Biochemist: The target is mobilization protein MobL from Alphaproteobacteria: MASYHLSAKAVSRSTGRSAVGAAAYRSGERLTNERDGVTHDYTRKGGVLSSFIVAPAGAEAWASDRSGLWNRAEAAEARKDAKVAREYELALPAELSAPEREALARQFAEAVVERFGVVADVALHAPHREGDQRNWHAHILTTTRAANENGLGAKTRVLDSPKTSGVEIEALRELWAKQVNAALERARETVRVDHRSFARRDAERGFDPRDRIRPPGCSPWPCRHGDRAAGSS

The starting binder is a nanobody: QVQLQESGGGLVQAGGSLRLSCAASGILLRNAVVAWYRQTPGKQRERIAIIRLGGAISYVDSVKGRFTISRDDAKNTMYLQMNSLIPEDTAVYYCNLRDIDAVPPEDFWGRGTQVTVSS

Modelled complex:
């Protein structure tokens, strides 16, 4: 069984993070946060394979500049504890080729952009050299505001409300599993993923969790990214 | 099965107004990306207004400020209010619903309603 993982969380000033800093780290770039004058320089970071921006129609011209995009995201928020971005972390199947993993990450980012009208900044990361060599992953950093030709607009409130955010995150988890499985099928792979937790899948199948055979390259416990994503919203 | 039914088209004098409706069945509008398109003869269908799942609304420049897209979730119906109409707005107008949770995304279309703006 291929690894499943999707986690979603906010990037918040309350935890000392900035959208500019988060974007610099994930893309391996040097970006300066104009709000506080801090330069974040990750140009020597290894393992960043590629990065690209997906924007809603009409916003491409201004949103394609990563520094400009994330400085606008910071400037749009007045509060000291503002949520300045949302982050998704996705496990990419090791069974896919590098182009196929990139296309898959782009497909998910396009769905998020189409769904909410946000801008998505995608970065593809290689496994850590000393770690699990099957741990290909993508980071998708999104604006918290919808975008148009003039810049950032209204907050995407459906993702901030306790009443609605859990439903939306579960919908995204289910979509990711569908997209991963479609990509594996196109690549003629027989392995599949399931967005449900290992415990929930085992209950539905009647398995004892202790009898589970782990996918190659997972840690000795349930793939922690998948379990974390199920609870993080 | 998903069905979309447009209504409210017709002939109107330049400067006038129309309100188009699109009633949906078989899917909730709140669960989809919804849009209005229009098509003039010999040209490709153009998306002119969209409501995304998070409520974000966008318009093409040619209709911005004159047209307003909205939806009524209780009636499962979306609308296009068209004000200050000009002859260039003459087209067949289509409602569109996109299920972006399908893989690949799945589009549903109404049959269209004619809008004709006379000089």

Which site are we considering?

Structural biologist: A target surface that includes helical Glu114, Arg115, Phe116, Lys178 and Gln179, with Pro56, Ala57, Gly117 and Glu149 in loops. Numbering is sequential along each chain, not by an antibody scheme. All structures and outcomes here are computed, not measured. Each candidate is made from the template, the best design so far. The starting nanobody has no reliable placement on the target.

Biochemist: Would I50P in CDR2 with I100Y in CDR3 make it bind any differently?

Structural biologist: Yes, more weakly, by prediction, so the template stays. Neither design settles on the target, so contacts cannot explain the loss.

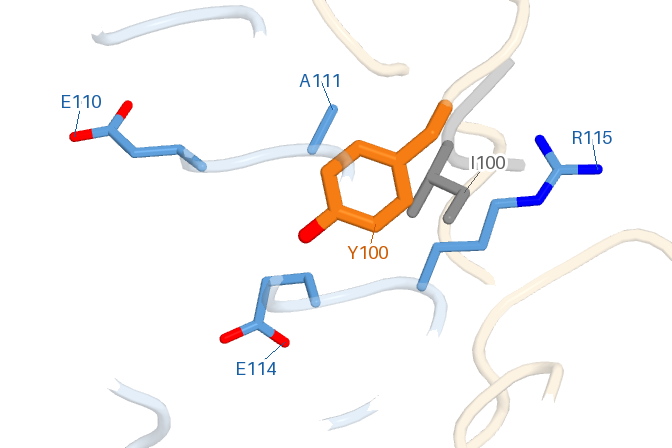
Binder substitution I100Y, old side chain gray and new orange, with target Glu110, Ala111, Glu114 and Arg115 in blue. In every panel, a dashed line is a polar contact in that particular model; the text counts only contacts that most of the models share.

Biochemist: Is G54D in CDR2 with D101V in CDR3 a gain or a loss?

Structural biologist: A predicted loss, and both are dropped. Again there is no dependable pose to interpret.

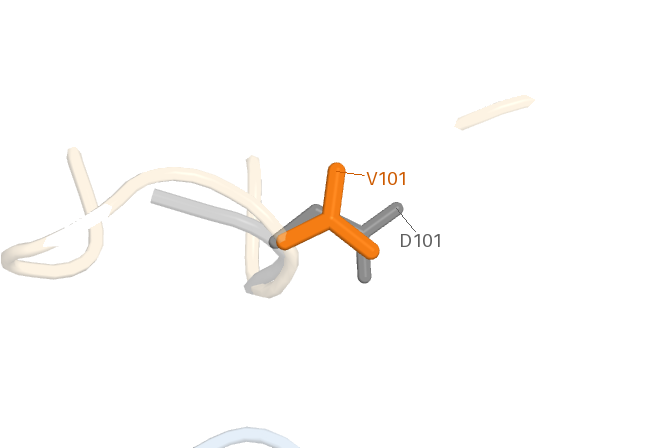
Binder substitution D101V, with no target residue close enough to draw.

Biochemist: What is the effect of R52Y in CDR2?

Structural biologist: Positive, by a large predicted margin, and this becomes the template. The previously unplaced binder now docks, with its Tyr52 against target Glu114, Arg115, Phe116 and Gly117. An aromatic ring probably covers this helix end better than a flexible arginine, which target Arg115 might also repel.

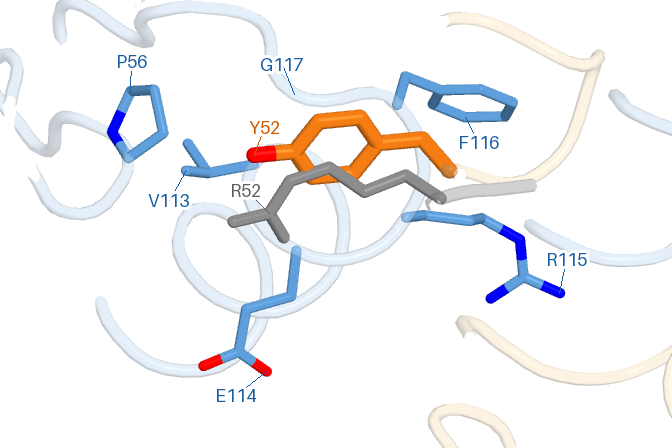
Binder substitution R52Y with target Pro56 and Val113 through Gly117.

Biochemist: In what direction, if any, would L53E in CDR2 with R98Y in CDR3 move binding?

Structural biologist: Sharply downward in the prediction, so neither is kept. In the template, binder Leu53 lies against target Arg115 and Phe116 and shares a backbone hydrogen bond with Arg115, while binder Arg98 forms a salt bridge with target Glu114. The candidate has no clear pose. Losing either the nonpolar packing or the charge pair could be responsible.

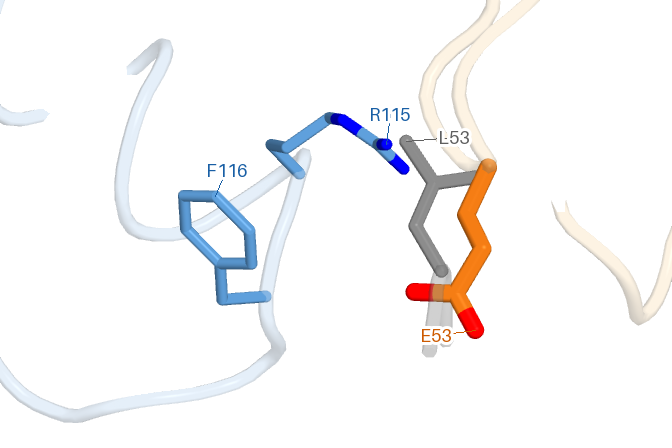
Binder substitution L53E with target Arg115 and Phe116.

Biochemist: Does the candidate with Y52L and L53Y bind more tightly than the template?

Structural biologist: No, predicted binding is far weaker, and the template stands. Both original side chains rest on the target around Arg115 and Phe116, and swapping them leaves the docking uncertain. Their order seems to matter, since the composition is unchanged.

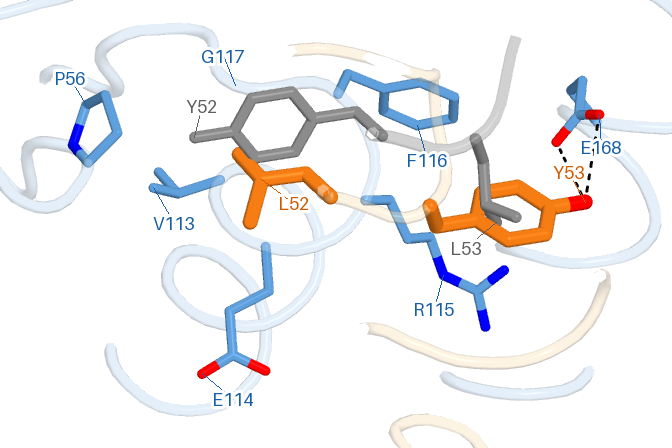
Binder substitutions Y52L and L53Y with target Pro56, Val113 through Gly117, and Glu168.

Biochemist: Would Y52D alone make it bind any differently?

Structural biologist: Yes, far more weakly as modelled, so Tyr52 stays. Without the ring lying across target Glu114 through Gly117, no convincing pose remains. Aspartate offers little packing surface and may be repelled by Glu114.

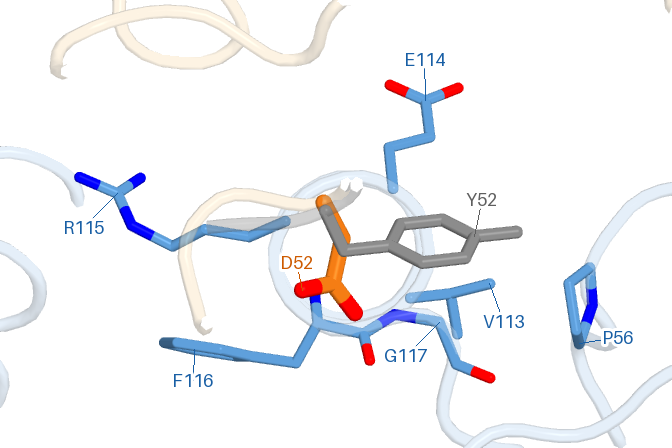
Binder substitution Y52D with target Pro56 and Val113 through Gly117.

Biochemist: Is Y52D together with L53G a gain or a loss?

Structural biologist: A large predicted loss, and the pair is discarded. Two binder side chains that touch target Arg115 and Phe116 are gone, as is any definite placement. Y52D does comparable harm alone, so glycine's share is unclear.

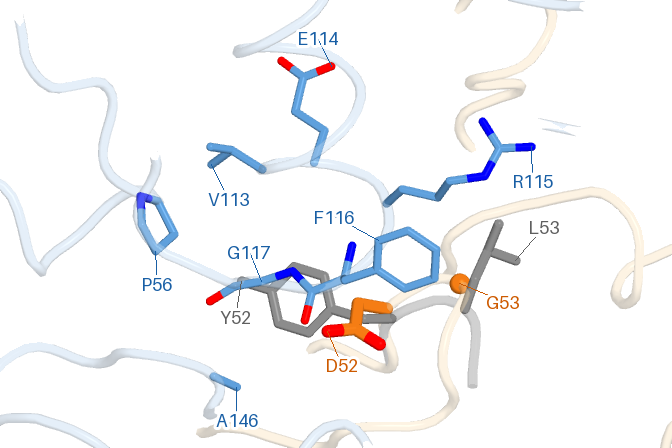
Binder substitutions Y52D and L53G with target Pro56, Val113 through Gly117, and Ala146.

Biochemist: Briefly, what is the effect of V33D in CDR1 with L53Y?

Structural biologist: Strongly negative, by prediction, leaving the template unchanged. Binder Val33 and Leu53 both lean on target Arg115, whereas the candidate cannot be placed reliably. Aspartate might seem a natural partner for arginine, but burying a charge is costly, and tyrosine may crowd the site. The two effects cannot be separated here.

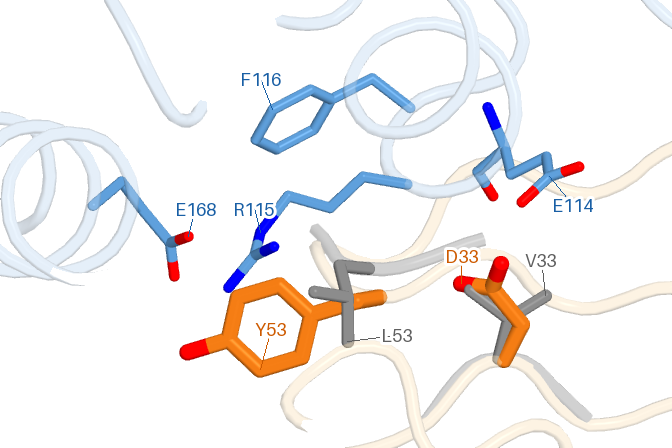
Binder substitutions V33D and L53Y with target Glu114, Arg115, Phe116 and Glu168.

Biochemist: Which way, if any, would N31R in CDR1 with G54A move binding?

Structural biologist: Far upward in the prediction, and both enter the template. Binder residue 31 has no consistent contact before or after. Binder Gly54 only grazes target Val158, while Ala54 nestles against Arg115 and Phe116 and makes a backbone-to-backbone hydrogen bond with Arg115.

The pose also shifts. Binder Leu53 gains a backbone bond with target Glu114 but leaves Phe116, binder Val33 moves from Arg115 to Glu114, and binder Tyr52 lets go of Arg115. Framework Arg47 now bonds to the backbone of target Ala57. Alanine plausibly adds packing and steadies the loop, though neither substitution is tested alone.

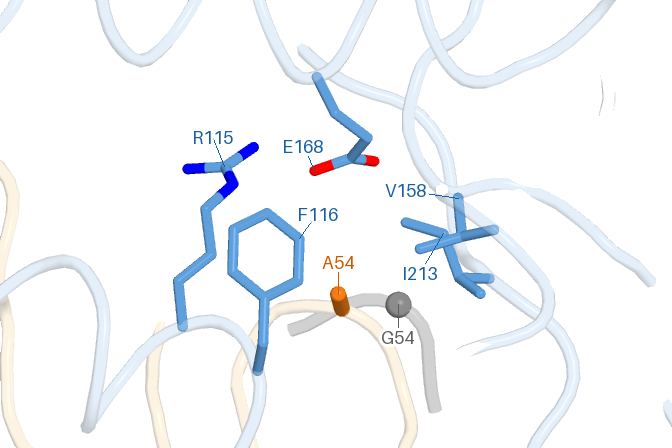
Binder substitution G54A with target Arg115, Phe116, Val158 and Glu168.

Biochemist: Does the Y52E candidate bind more tightly than this template?

Structural biologist: No, it is expected to bind far more weakly and is set aside. The ring's contacts with target Glu114, Phe116 and Gly117 give way to an unresolved pose. As with aspartate, an acid seems ill suited beside Glu114.

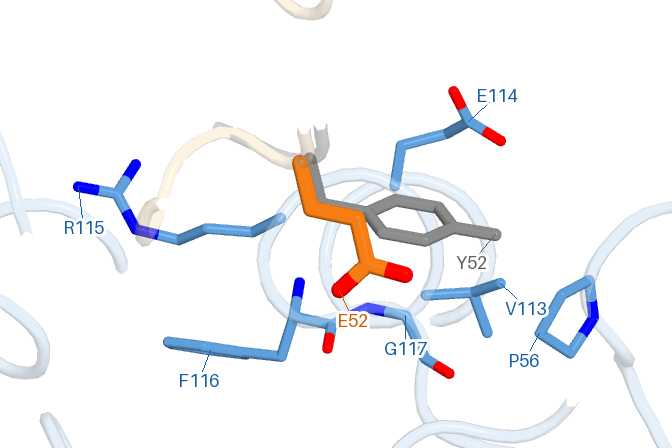
Binder substitution Y52E with target Pro56 and Val113 through Gly117.

Biochemist: Would Y52N bind any differently from the template?

Structural biologist: Yes, far more weakly in the prediction, so Tyr52 remains. The same packing disappears, along with any trustworthy pose. Asparagine is neutral, which suggests that losing the ring is damaging even without charge repulsion.

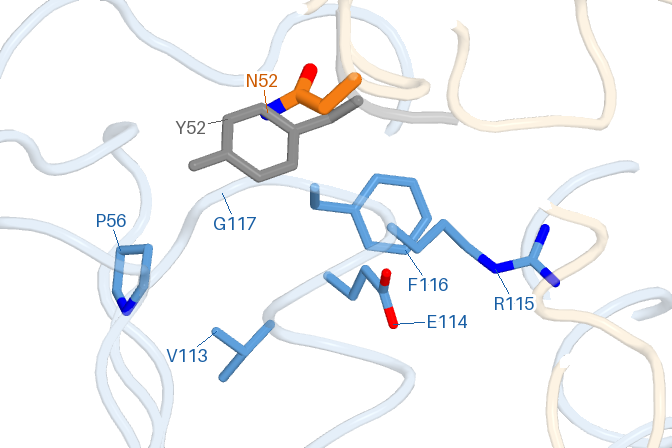
Binder substitution Y52N with target Pro56 and Val113 through Gly117.

Biochemist: Is D101S a gain or a loss?

Structural biologist: Seemingly neither: a predicted wash, and the template keeps Asp101. Both aspartate and serine make a backbone hydrogen bond to target Lys178, which may explain why the side chain matters little in this exchange.

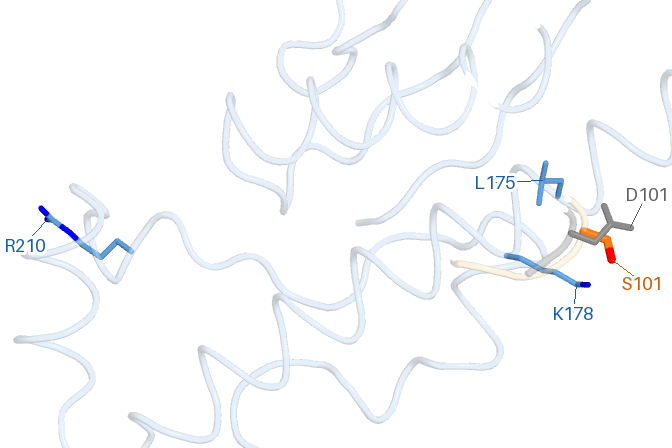
Binder substitution D101S with target Leu175, Lys178 and Arg210.

Biochemist: What is the effect of R30Q in CDR1 with G55Y in CDR2?

Structural biologist: Negative, heavily so as modelled, and neither carries forward. Binder Arg30 and Gly55 have no lasting target contacts, so lost contacts do not explain why the docking becomes uncertain. The loop may need glycine's flexibility or small size, but that is conjecture.

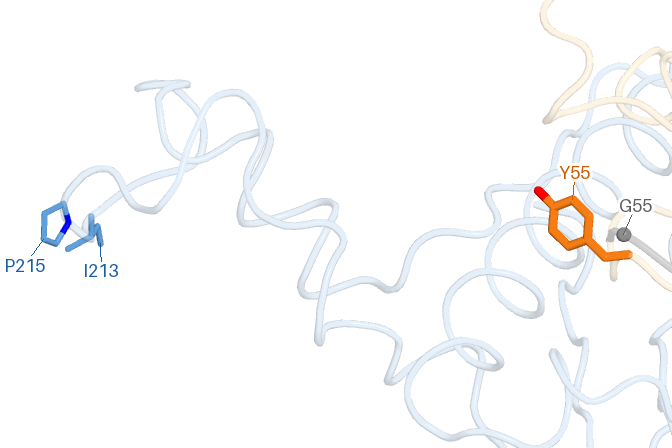
Binder substitution G55Y with target Ile213 and Pro215.

Biochemist: In what direction, if any, would Y52F with R98K move binding?

Structural biologist: Downward, by prediction, so the template holds. Binder Phe52 keeps tyrosine's contacts with target Glu114, Phe116 and Gly117 and adds Pro56. Binder Lys98, however, merely brushes Glu114, where Arg98 forms a salt bridge. Lysine's shorter reach is a plausible cause, though the missing tyrosine hydroxyl could contribute.

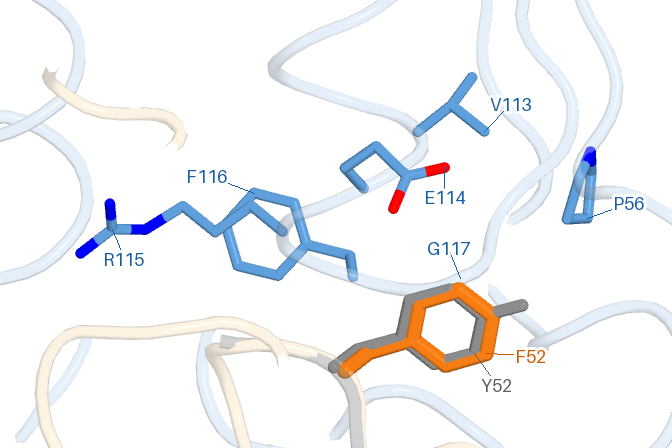
Binder substitution Y52F with target Pro56 and Val113 through Gly117.

Biochemist: Does the candidate with R30S and A54Y bind more tightly?

Structural biologist: No, computed binding is far weaker, and both are dropped. Binder residue 30 has no stable contact either way. Tyr54 retains alanine's packing against target Arg115 and Phe116, reaches Val158 and hydrogen-bonds to Glu168, but loses the backbone bond with Arg115.

Elsewhere, binder Leu53 and Asp61 lose backbone bonds to target Glu114 and Glu149, respectively. Binder Arg47 trades target Ala57 for a salt bridge with Glu114, and binder Tyr52 picks up Pro56 and Val113. The bulky ring may disturb the backbone pairing at a cost the added contacts cannot repay, although R30S is not ruled out.

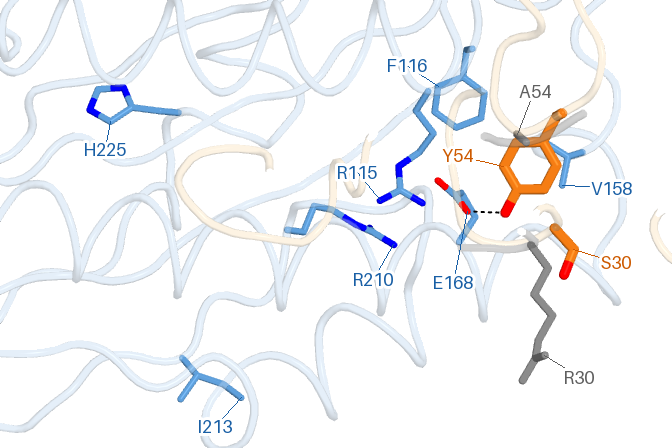
Binder substitutions A54Y and R30S with target Arg115, Phe116, Val158 and Glu168.

Biochemist: Would L53A with D101N make it bind any differently?

Structural biologist: Yes, more strongly as predicted, and both are kept. Like leucine, binder Ala53 makes backbone bonds with target Glu114 and Arg115 and rests against Arg115. Binder Asn101 preserves the backbone bond to target Lys178. These unchanged contacts do not explain the gain, and neither substitution can take sole credit.

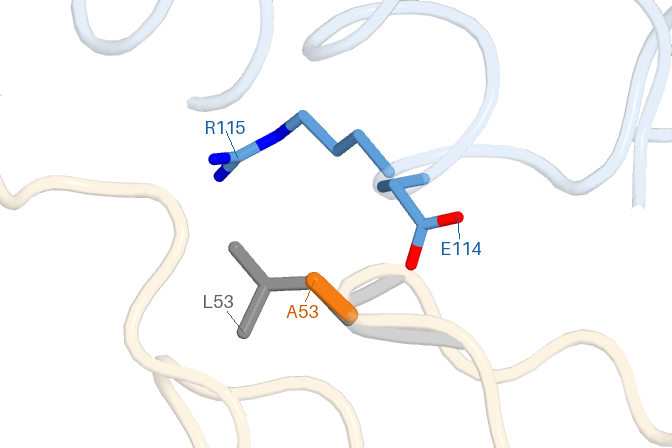
Binder substitution L53A with target Glu114 and Arg115.

Biochemist: Which design is best overall?

Structural biologist: The one carrying N31R, R52Y, L53A, G54A and D101N: QVQLQESGGGLVQAGGSLRLSCAASGILLRRAVVAWYRQTPGKQRERIAIIYAAGAISYVDSVKGRFTISRDDAKNTMYLQMNSLIPEDTAVYYCNLRDINAVPPEDFWGRGTQVTVSS

It is predicted to bind far better than the start, with a confidently modelled interface.

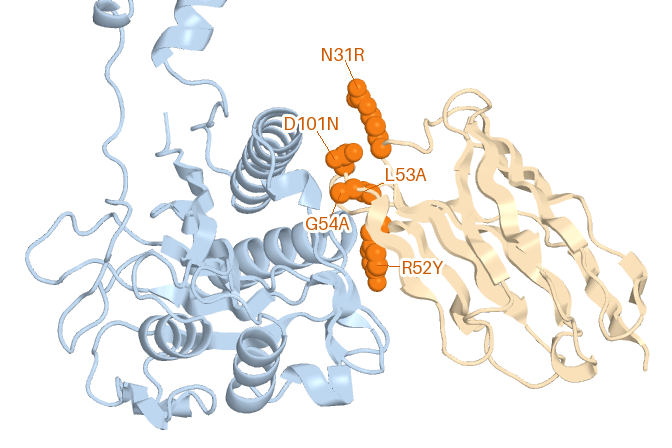
The whole final complex, target pale blue and binder pale orange, with side chains that differ from the start as orange spheres.

Biochemist: What does this target want from a binder?

Structural biologist: The predictions favor a CDR2 that fits closely against target Glu114 through Gly117. That means an aromatic ring at binder position 52, with tyrosine best supported, followed by small alanines at 53 and 54 whose backbones hydrogen-bond to the target's.

Around that core, the binder's nonpolar Val33 meets target Glu114, Ile100 meets Glu114 and Arg115, and Val103 meets Lys178 and Gln179. Binder position 101 keeps its backbone bond to Lys178 with aspartate, serine or asparagine. Framework Arg47 and Asp61 hydrogen-bond to target Ala57 and Asn150, although Asp61 sits near the like-charged Glu149. Binder Arg98 seems worth retaining, though its salt bridge is evident only in earlier templates.

The predictions disfavor acidic or small polar residues at binder position 52. Less certainly, because the evidence comes from paired substitutions, they also disfavor glutamate at 53 and bulky tyrosines at 53, 54 or 55.